The target is an ArsR family transcriptional regulator from the Terrabacteria group.

Target sequence: MDHRPDLGAVAHLVGDPSRLKMLAALLAKGKLTAGELAAAAGVTPQTASAHLTKLLRGELIEHTHGAYYTRQRLFRLTGDDVARAVEALSALATAEPRSSLKTNEPRAKLCYSHLGGTLGSALLTALLEQTLLEPIRARFNAVYEYRLTAEGAEVLGRFGVDVTGLQKQRRRFARRCMNAHEADGHLSGSLADALLKGLLARGWIKPDDSKDRALVLTEVGEDGLASRFAVRLVDS

Starting binder sequence: SELERFARSNLAYMNGFTLISMEVLEEDEDETFVRAIVRDKDGRYYRVLAVYMPGDKGDDRLEILEMERL

Here is the predicted structure of the unmutated complex.
């Protein structure tokens, strides 16, 4: 038998920066203690308690089960409508009208010291499909580590990679990185660093001085990647 | 923490992500695995698995290993 506050009261409750941070933390984690919410908002426990009392009275959050038995009091968002409201406010705050156009992400971009973007993903895919790399381990059921096959070591050696030197650095030789939001990720590790260096040295890619971390695939590079590694680029 | 401060700055610069929360899953001498909730510039939320790797020349890295839209 709950009556939600009117729109103005709700807007006042969510308009406080600390309370909004607490609501966002609950959206992300589901259930949190008062101490965790204080930390998320960057406030003292006493200040957090006052904010939590206001959010409880406004029915934007509620206590959840388990507090009596464990002496922990957990909080959660009251329902999906609160969650959607927090999401909508977050979207409005992060939306930049001019920058919310369909992104034209660069096909090639620098990710630390390895090749990212859809080109980086295409290169990783090609290395796997050509059986030049193969997975050796998944961690957390999500993390792939790779090794070179015998053929992979030969092909990459001819490309100019010091395979023997890199393999003494086994801890971070070849792994998958998702930093550029590619569906398949791109190669990271010392192998990826060496590949990027080779691509740059051959003039197959070059920096795009007009955009931060952007790279340009040259015509020579497109041909070289296709002929050396069977890289297939998606036509758009 | 120092890791959380680096992760917040690095995720913003490298990925355009706002860090919402982070927990350490596993830590050893060379790598720290974290699970984080992040928000992109369009307001979408993701759960990410990432690895922090300190650099010996000030080139610390945080690489996202897996990403799930929430």
């Amino acid at each position: 038998m709950d009556h939600r506050p009117d729109l103005g009261a709700v807007a006042h409750l969510v308009g406080d920066p600390s309370r909004l941070k607490m609501l966002a933390a609950l959206l992300a984690k589901g259930k949190l203690t008062a101490g965790e919410l204080a930390a998320a908002a960057g406030v003292t426990p006493q200040t957090a308690s006052a904010h939590l009392t206001k959010l409880l009275r406004g029915e934007l959050i509620e206590h959840t089960h388990g507090a009596y038995y464990t002496r922990q009091r957990l909080f959660r968002l009251t329902g999906d409508d609160v969650a959607r409201a927090v999401e909508a406010l977050s979207a409005l705050a992060t939306a930049e009208p001019r920058s919310s156009l369909k992104t034209n992400e660069p096909r090639a971009k620098l990710c630390y010291s390895h090749l990212g973007g859809t080109l980086g993903s295409a290169l990783l895919t090609a290395l796997l499909e050509q059986t030049l790399l193969e997975p050796i381990r998944a961690r957390f059921n999500a993390v792939y580590e790779y090794r070179l096959t015998a053929e992979g070591a030969e092909v990459l050696g001819r490309f100019g990679v010091d395979v023997t030197g890199l393999q003494k650095q086994r801890r971070r030789f070849a792994r998958r990185c998702m930093n550029a939001h590619e569906a398949d990720g791109h190669l990271s590790g010392s192998l990826a660093d060496a590949l990027l260096k080779g691509l740059l040295a051959r003039g197959w890619i070059k920096p795009d001085d007009s955009k931060d971390r952007a790279l340009v695939l040259t015509e020579v590079g497109e041909d070289g990647l296709a002929s050396r590694f069977a890289v297939r680029l998606v036509d758009s | 923490s120092e890791l959380e401060r680096f992760a917040r700055s690095n995720l913003a610069y490298m990925n355009g992500f706002t860090l919402i929360s982070m927990e350490v899953l596993e830590e050893d001498e060379d790598e720290t695995f974290v699970r984080a909730i992040v928000r992109d510039k369009d307001g979408r939320y993701y759960r990410v698995l990432a690895v922090y790797m300190p650099g010996d020349k000030g080139d610390d890295r945080l690489e996202i290993l897996e990403m799930e839209r929430l």

All structures and binding outcomes here are computed predictions, not measurements.

Problem: Is the binder mutant L49Y/E63A expected to be affinity-enhancing or affinity-reducing?

Solution: It is expected to be strongly reducing, so the starting design remains the baseline. Binder L49 rests against target F140 and V143, while binder E63 touches target Y112 and C177, salt-bridges R172 and hydrogen-bonds S188. The mutant cannot be placed reliably. Alanine cannot make those polar bonds, and tyrosine may crowd its neighbours.

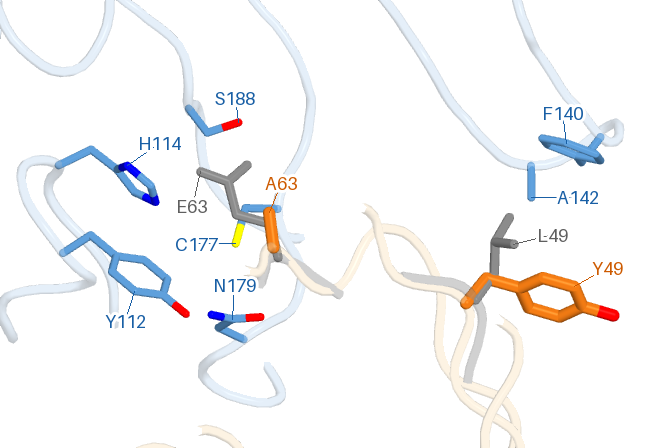
L49Y/E63A on the earlier pose, with old side chains gray, new ones orange, and target residues including Y112, F140 and S188 blue. Only one of the repeated predictions is pictured each time, with dashes for its possible hydrogen bonds; only those that persist from model to model count as bonds in the text.

Problem: How does L62Q/E63Q bind the target compared with the baseline?

Solution: It is predicted to bind about as well, and is not kept. In a different pose, binder residue 62 loses its backbone hydrogen bonds to target Y112 and N179, while binder Q63 engages target Y144, R175 and R176, perhaps compensating.

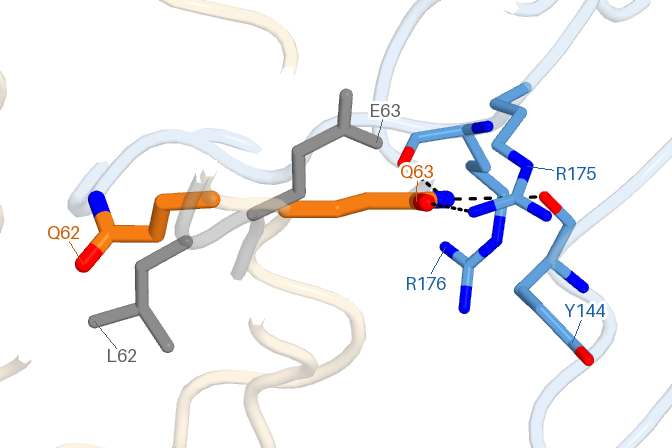
L62Q/E63Q in the new pose, with target Y144, R175 and R176.

Problem: Does D30N/L62P/E63Q/I64V make the binder–target association less stable?

Solution: Yes, the modelled association is far less stable, with no dependable pose, and the baseline stays. Binder L62 and I64 normally form backbone hydrogen bonds with target Y112, M178 and N179. Proline lacks an amide hydrogen and may distort this strand, though its effect is not isolated.

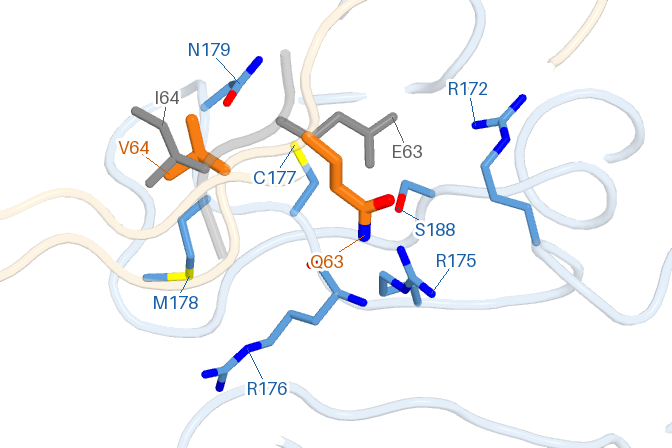
E63Q/I64V on the earlier pose, near target R172, M178, N179 and S188.

Problem: Is F17H/E63L expected to enhance or reduce affinity?

Solution: It is expected to reduce it sharply, and is dropped. Binder H17 still touches target H181, but binder L63, lying against target R175 and C177, cannot make glutamate's polar bonds. The pose shifts, and hydrogen bonds to target D212 and S113 also disappear.

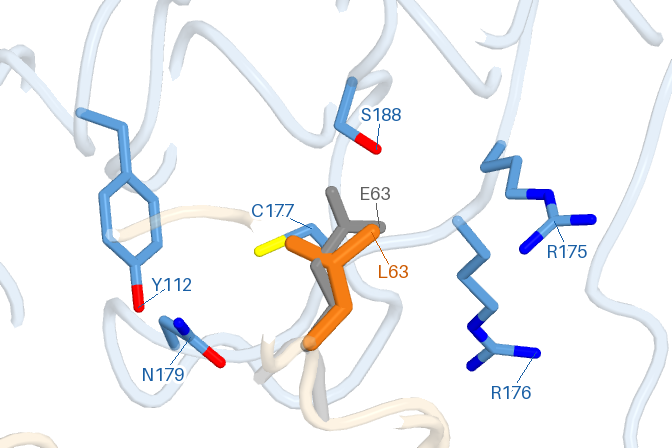
E63L in the new pose, near target R175, C177 and S188.

Problem: Describe how N10W/E31D/F33W/M53E binds relative to the baseline.

Solution: Predicted binding is far weaker, so the baseline stands. Binder N10 hydrogen-bonds target Y112, binder E31 pairs with target R175, and binder F33 and M53 cover target R139, F140 and R172. The two tryptophans may be too bulky, but no trustworthy pose emerges to show this.

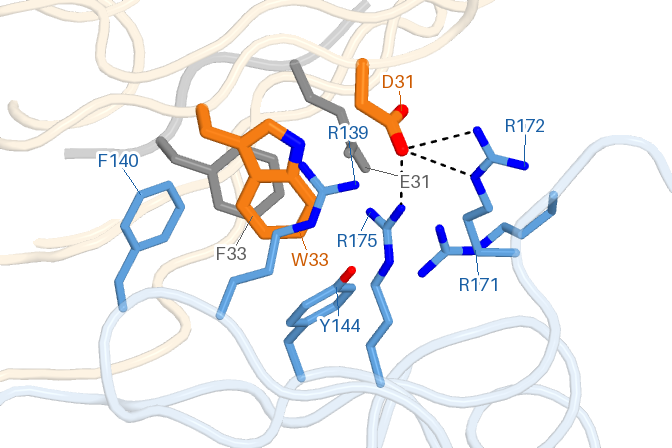
E31D/F33W near target R139, F140 and R175.

Problem: Does E26K/E63M destabilize the association?

Solution: Yes, it is computed to be less stable, and neither substitution is kept. Binder K26 still touches target R139 but loses the salt bridge. Binder M63 fits against target Y112, C177 and S188 without glutamate's polar bonds. The shifted pose pairs binder D30 with target R172, apparently too little compensation.

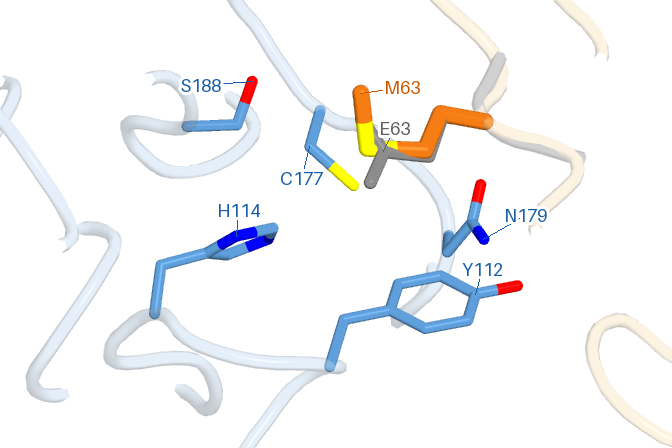
E63M in the new pose, beside target Y112, C177 and S188.

Problem: Is M14R/D28E/K41E/E63F expected to raise or lower affinity?

Solution: It is expected to lower it greatly, leaving the baseline unchanged. No credible pose is found. Binder M14 normally nestles against target C111, Y112 and R213, where arginine could meet charge repulsion, and binder F63 would put a bulky ring in a partly polar site.

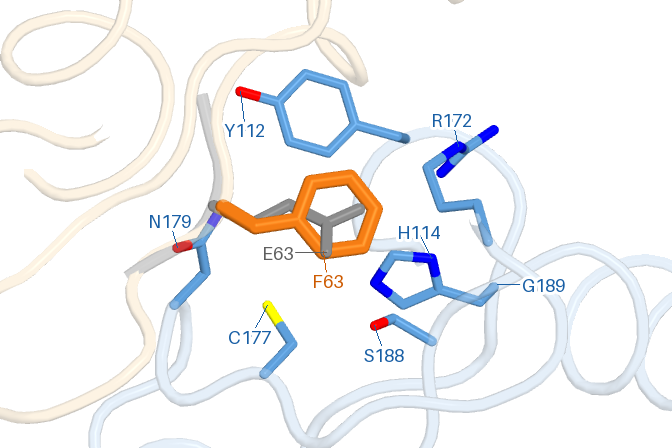
E63F on the earlier pose, near target Y112, R172 and S188.

Problem: How does binding of I20K/Y45W/D56P/E66L compare with the baseline?

Solution: It is predicted to be tighter, and this mutant becomes the baseline. Binder residue 66 moves from target A142 to Y144, whose ring suits leucine. As the pose shifts, binder L49 and L65 also reach that ring, and binder M67 meets target M178. This hydrophobic cluster may explain the gain, although the other three substitutions, which make no lasting target contact, could act through the fold.

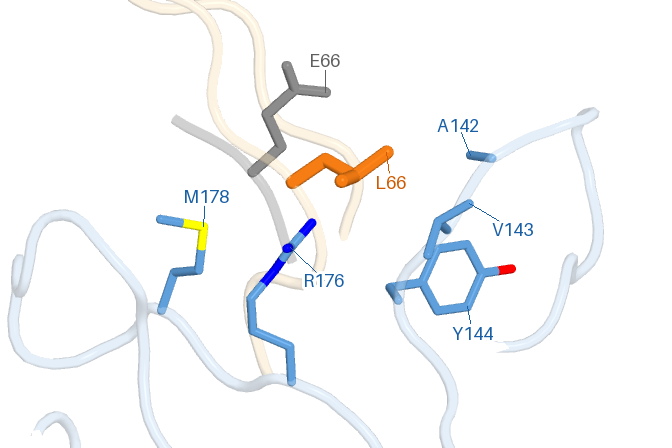
E66L near target A142, Y144 and M178.

Problem: Does R61E/L66A make the association less stable?

Solution: No, predicted stability is about the same, and the baseline is retained. Binder E61 trades a hydrogen bond to target S113 for a salt bridge with R172, while binder A66 loses target Y144. A gain and a loss may cancel.

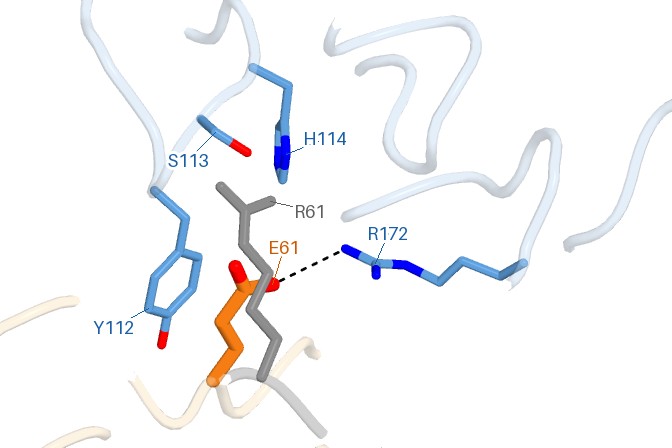
R61E beside target Y112, S113 and R172.

Problem: Is L62F/L66Y expected to be affinity-enhancing or affinity-reducing?

Solution: It is expected to be neither, and is not adopted. Binder residue 62 keeps its bonds to target Y112 and N179, which come from its backbone. In a shifted pose, binder Y66 leans on target A142 instead of Y144, which binder F33 now reaches, possibly offsetting the loss.

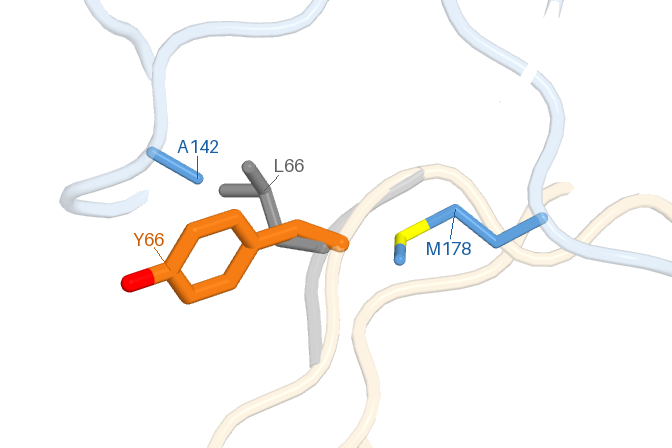
L66Y in the new pose, with target A142 and M178.

Problem: Describe how E29D/L62I binds compared with the baseline.

Solution: In the prediction it binds much as the baseline does, and is left behind. Binder I62 preserves the backbone bonds to target Y112 and N179. The shorter binder D29 loses the salt bridge to target R170, suggesting that this pair contributes little.

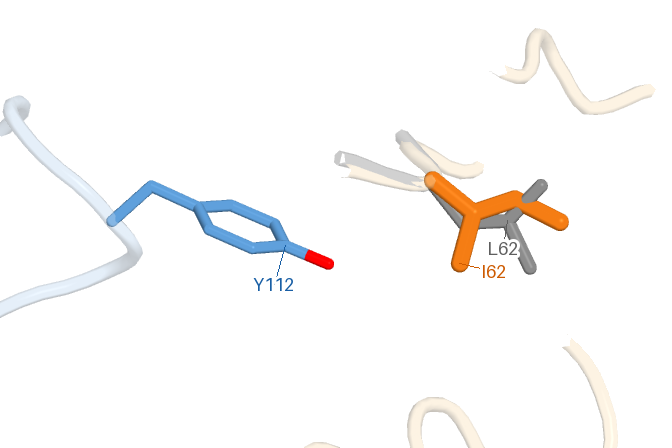
L62I in the new pose, beside target Y112.

Problem: Does F33L/R61V/E63D/I64V destabilize the complex?

Solution: Yes, the predicted complex is far less stable, with no reliable pose, and the baseline holds. Binder D63 may be too short to reach target S188, binder V61 has no side-chain hydrogen bond for target S113, and binder L33 offers target R139 and F140 less surface. These effects cannot be separated.

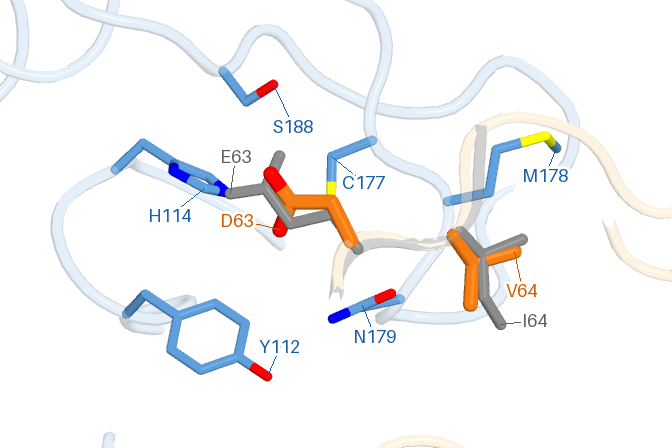
E63D/I64V on the earlier pose, near target C177, M178 and S188.

Problem: Is N10D/R61E expected to enhance or reduce affinity?

Solution: It is expected to enhance it, and both substitutions join the baseline. Binder D10 keeps the hydrogen bond to target Y112, which its charge may strengthen. Binder E61 again exchanges target S113 for a salt bridge with R172. R61E brought no gain alongside L66A, so the difference could lie in N10D, in retaining binder L66, or both.

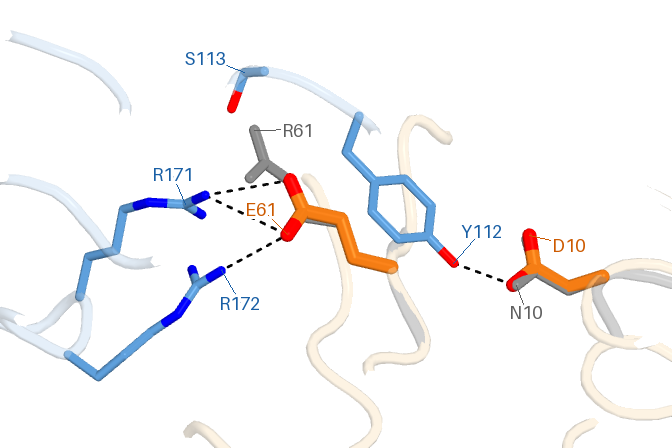
N10D/R61E in the new pose, with target Y112, S113 and R172.

Problem: How does F17H/L25F bind relative to the baseline?

Solution: It is predicted to bind more weakly, and is discarded. Binder residue 17 loses its hold on target H181, while binder F25 touches target F140 as leucine did. The lost ring contact is a plausible cause, though added bulk at binder position 25 may matter too.

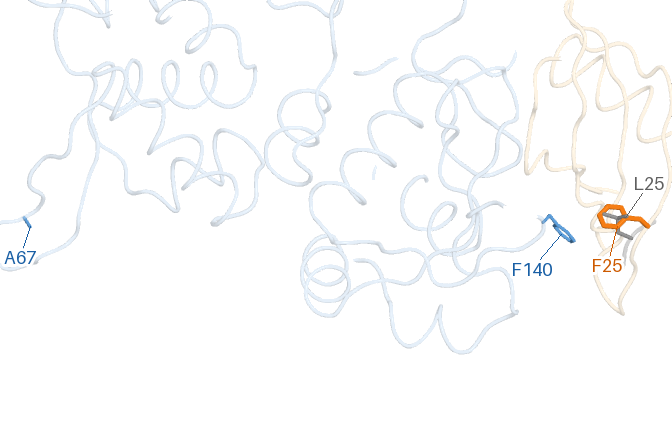
L25F beside target A67 and F140.

Problem: Does E23A/E29R make the association less stable?

Solution: No, computed stability is roughly unchanged, and the baseline stays. Binder residue 23 has no persistent target contact either way. Binder R29 puts a like charge near target R170, which loses its salt bridges to binder residues 29 and 30. Again, these loop pairings seem dispensable.

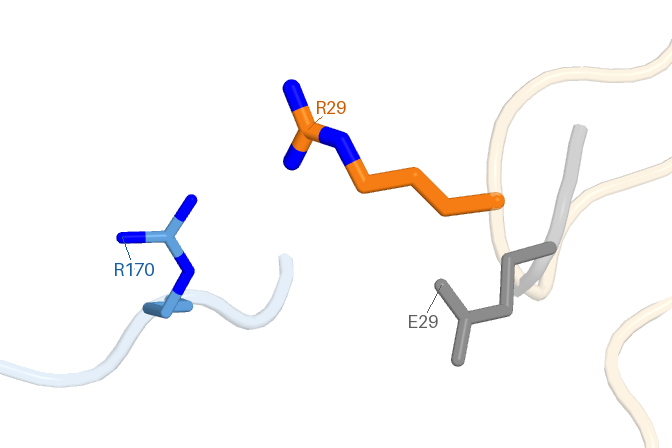
E29R in the new pose, near target R170.

Problem: Is D40L/L65Y expected to raise or lower affinity?

Solution: It is expected to lower it greatly, and is not carried forward. Binder residue 40 only grazes target H181, before and after. Binder Y65 leaves target Y144 for A142 and V143, and the shifted pose separates binder L25 and L49 from target F140. The larger ring may disturb both hydrophobic patches, though D40L could contribute.

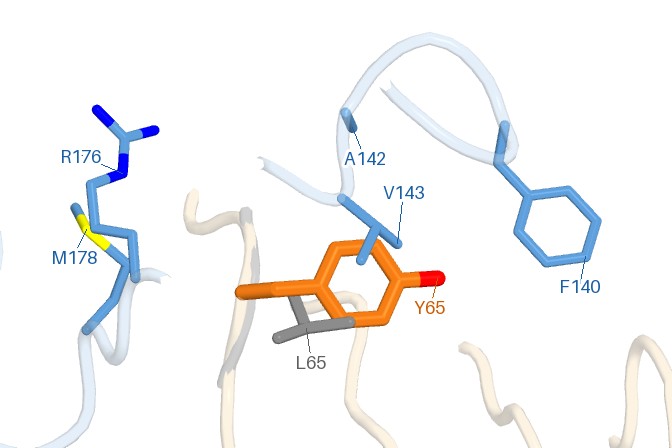
L65Y in the new pose, near target F140, A142 and V143.

The best design overall carries N10D/I20K/Y45W/D56P/R61E/E66L and is predicted to bind far better than the start.

Final sequence: SELERFARSDLAYMNGFTLKSMEVLEEDEDETFVRAIVRDKDGRWYRVLAVYMPGPKGDDELEILLMERL

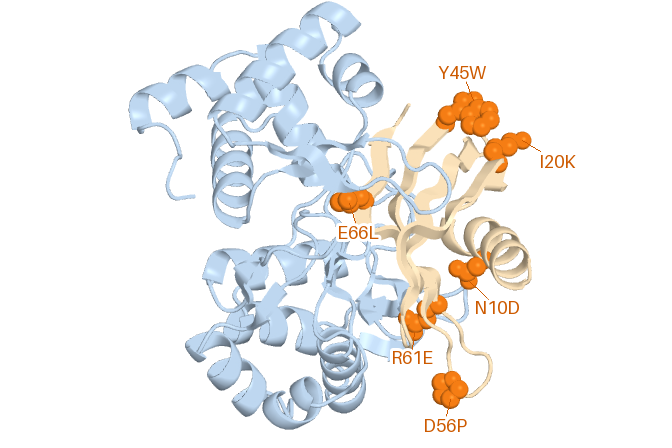
The final complex, with the target pale blue, the binder pale orange and the substituted side chains as orange spheres.

The predictions favor a binder strand whose backbone at positions 62 and 64 bonds to target Y112, M178 and N179. Binder position 62 accepts leucine, isoleucine or phenylalanine. They also favor acidic binder residues nearby: D10 at target Y112, and E61 and E63 at target R172. Every mutant replacing binder E63 fares worse, except one with glutamine in a different pose, although all carry other substitutions.

Hydrophobic side chains are favored around the target's rings: binder L49, L65 and L66 at target Y144, binder L25 and F33 at target F140, binder M14 at target Y112, and binder F17 at target H181. Charge pairing with target R170 appears optional. With the caution that no substitution is tested alone, the predictions argue against proline in the bonding strand, larger rings at binder positions 10, 25, 33, 49 and 65, histidine at 17, and positive charge at 14 or 26.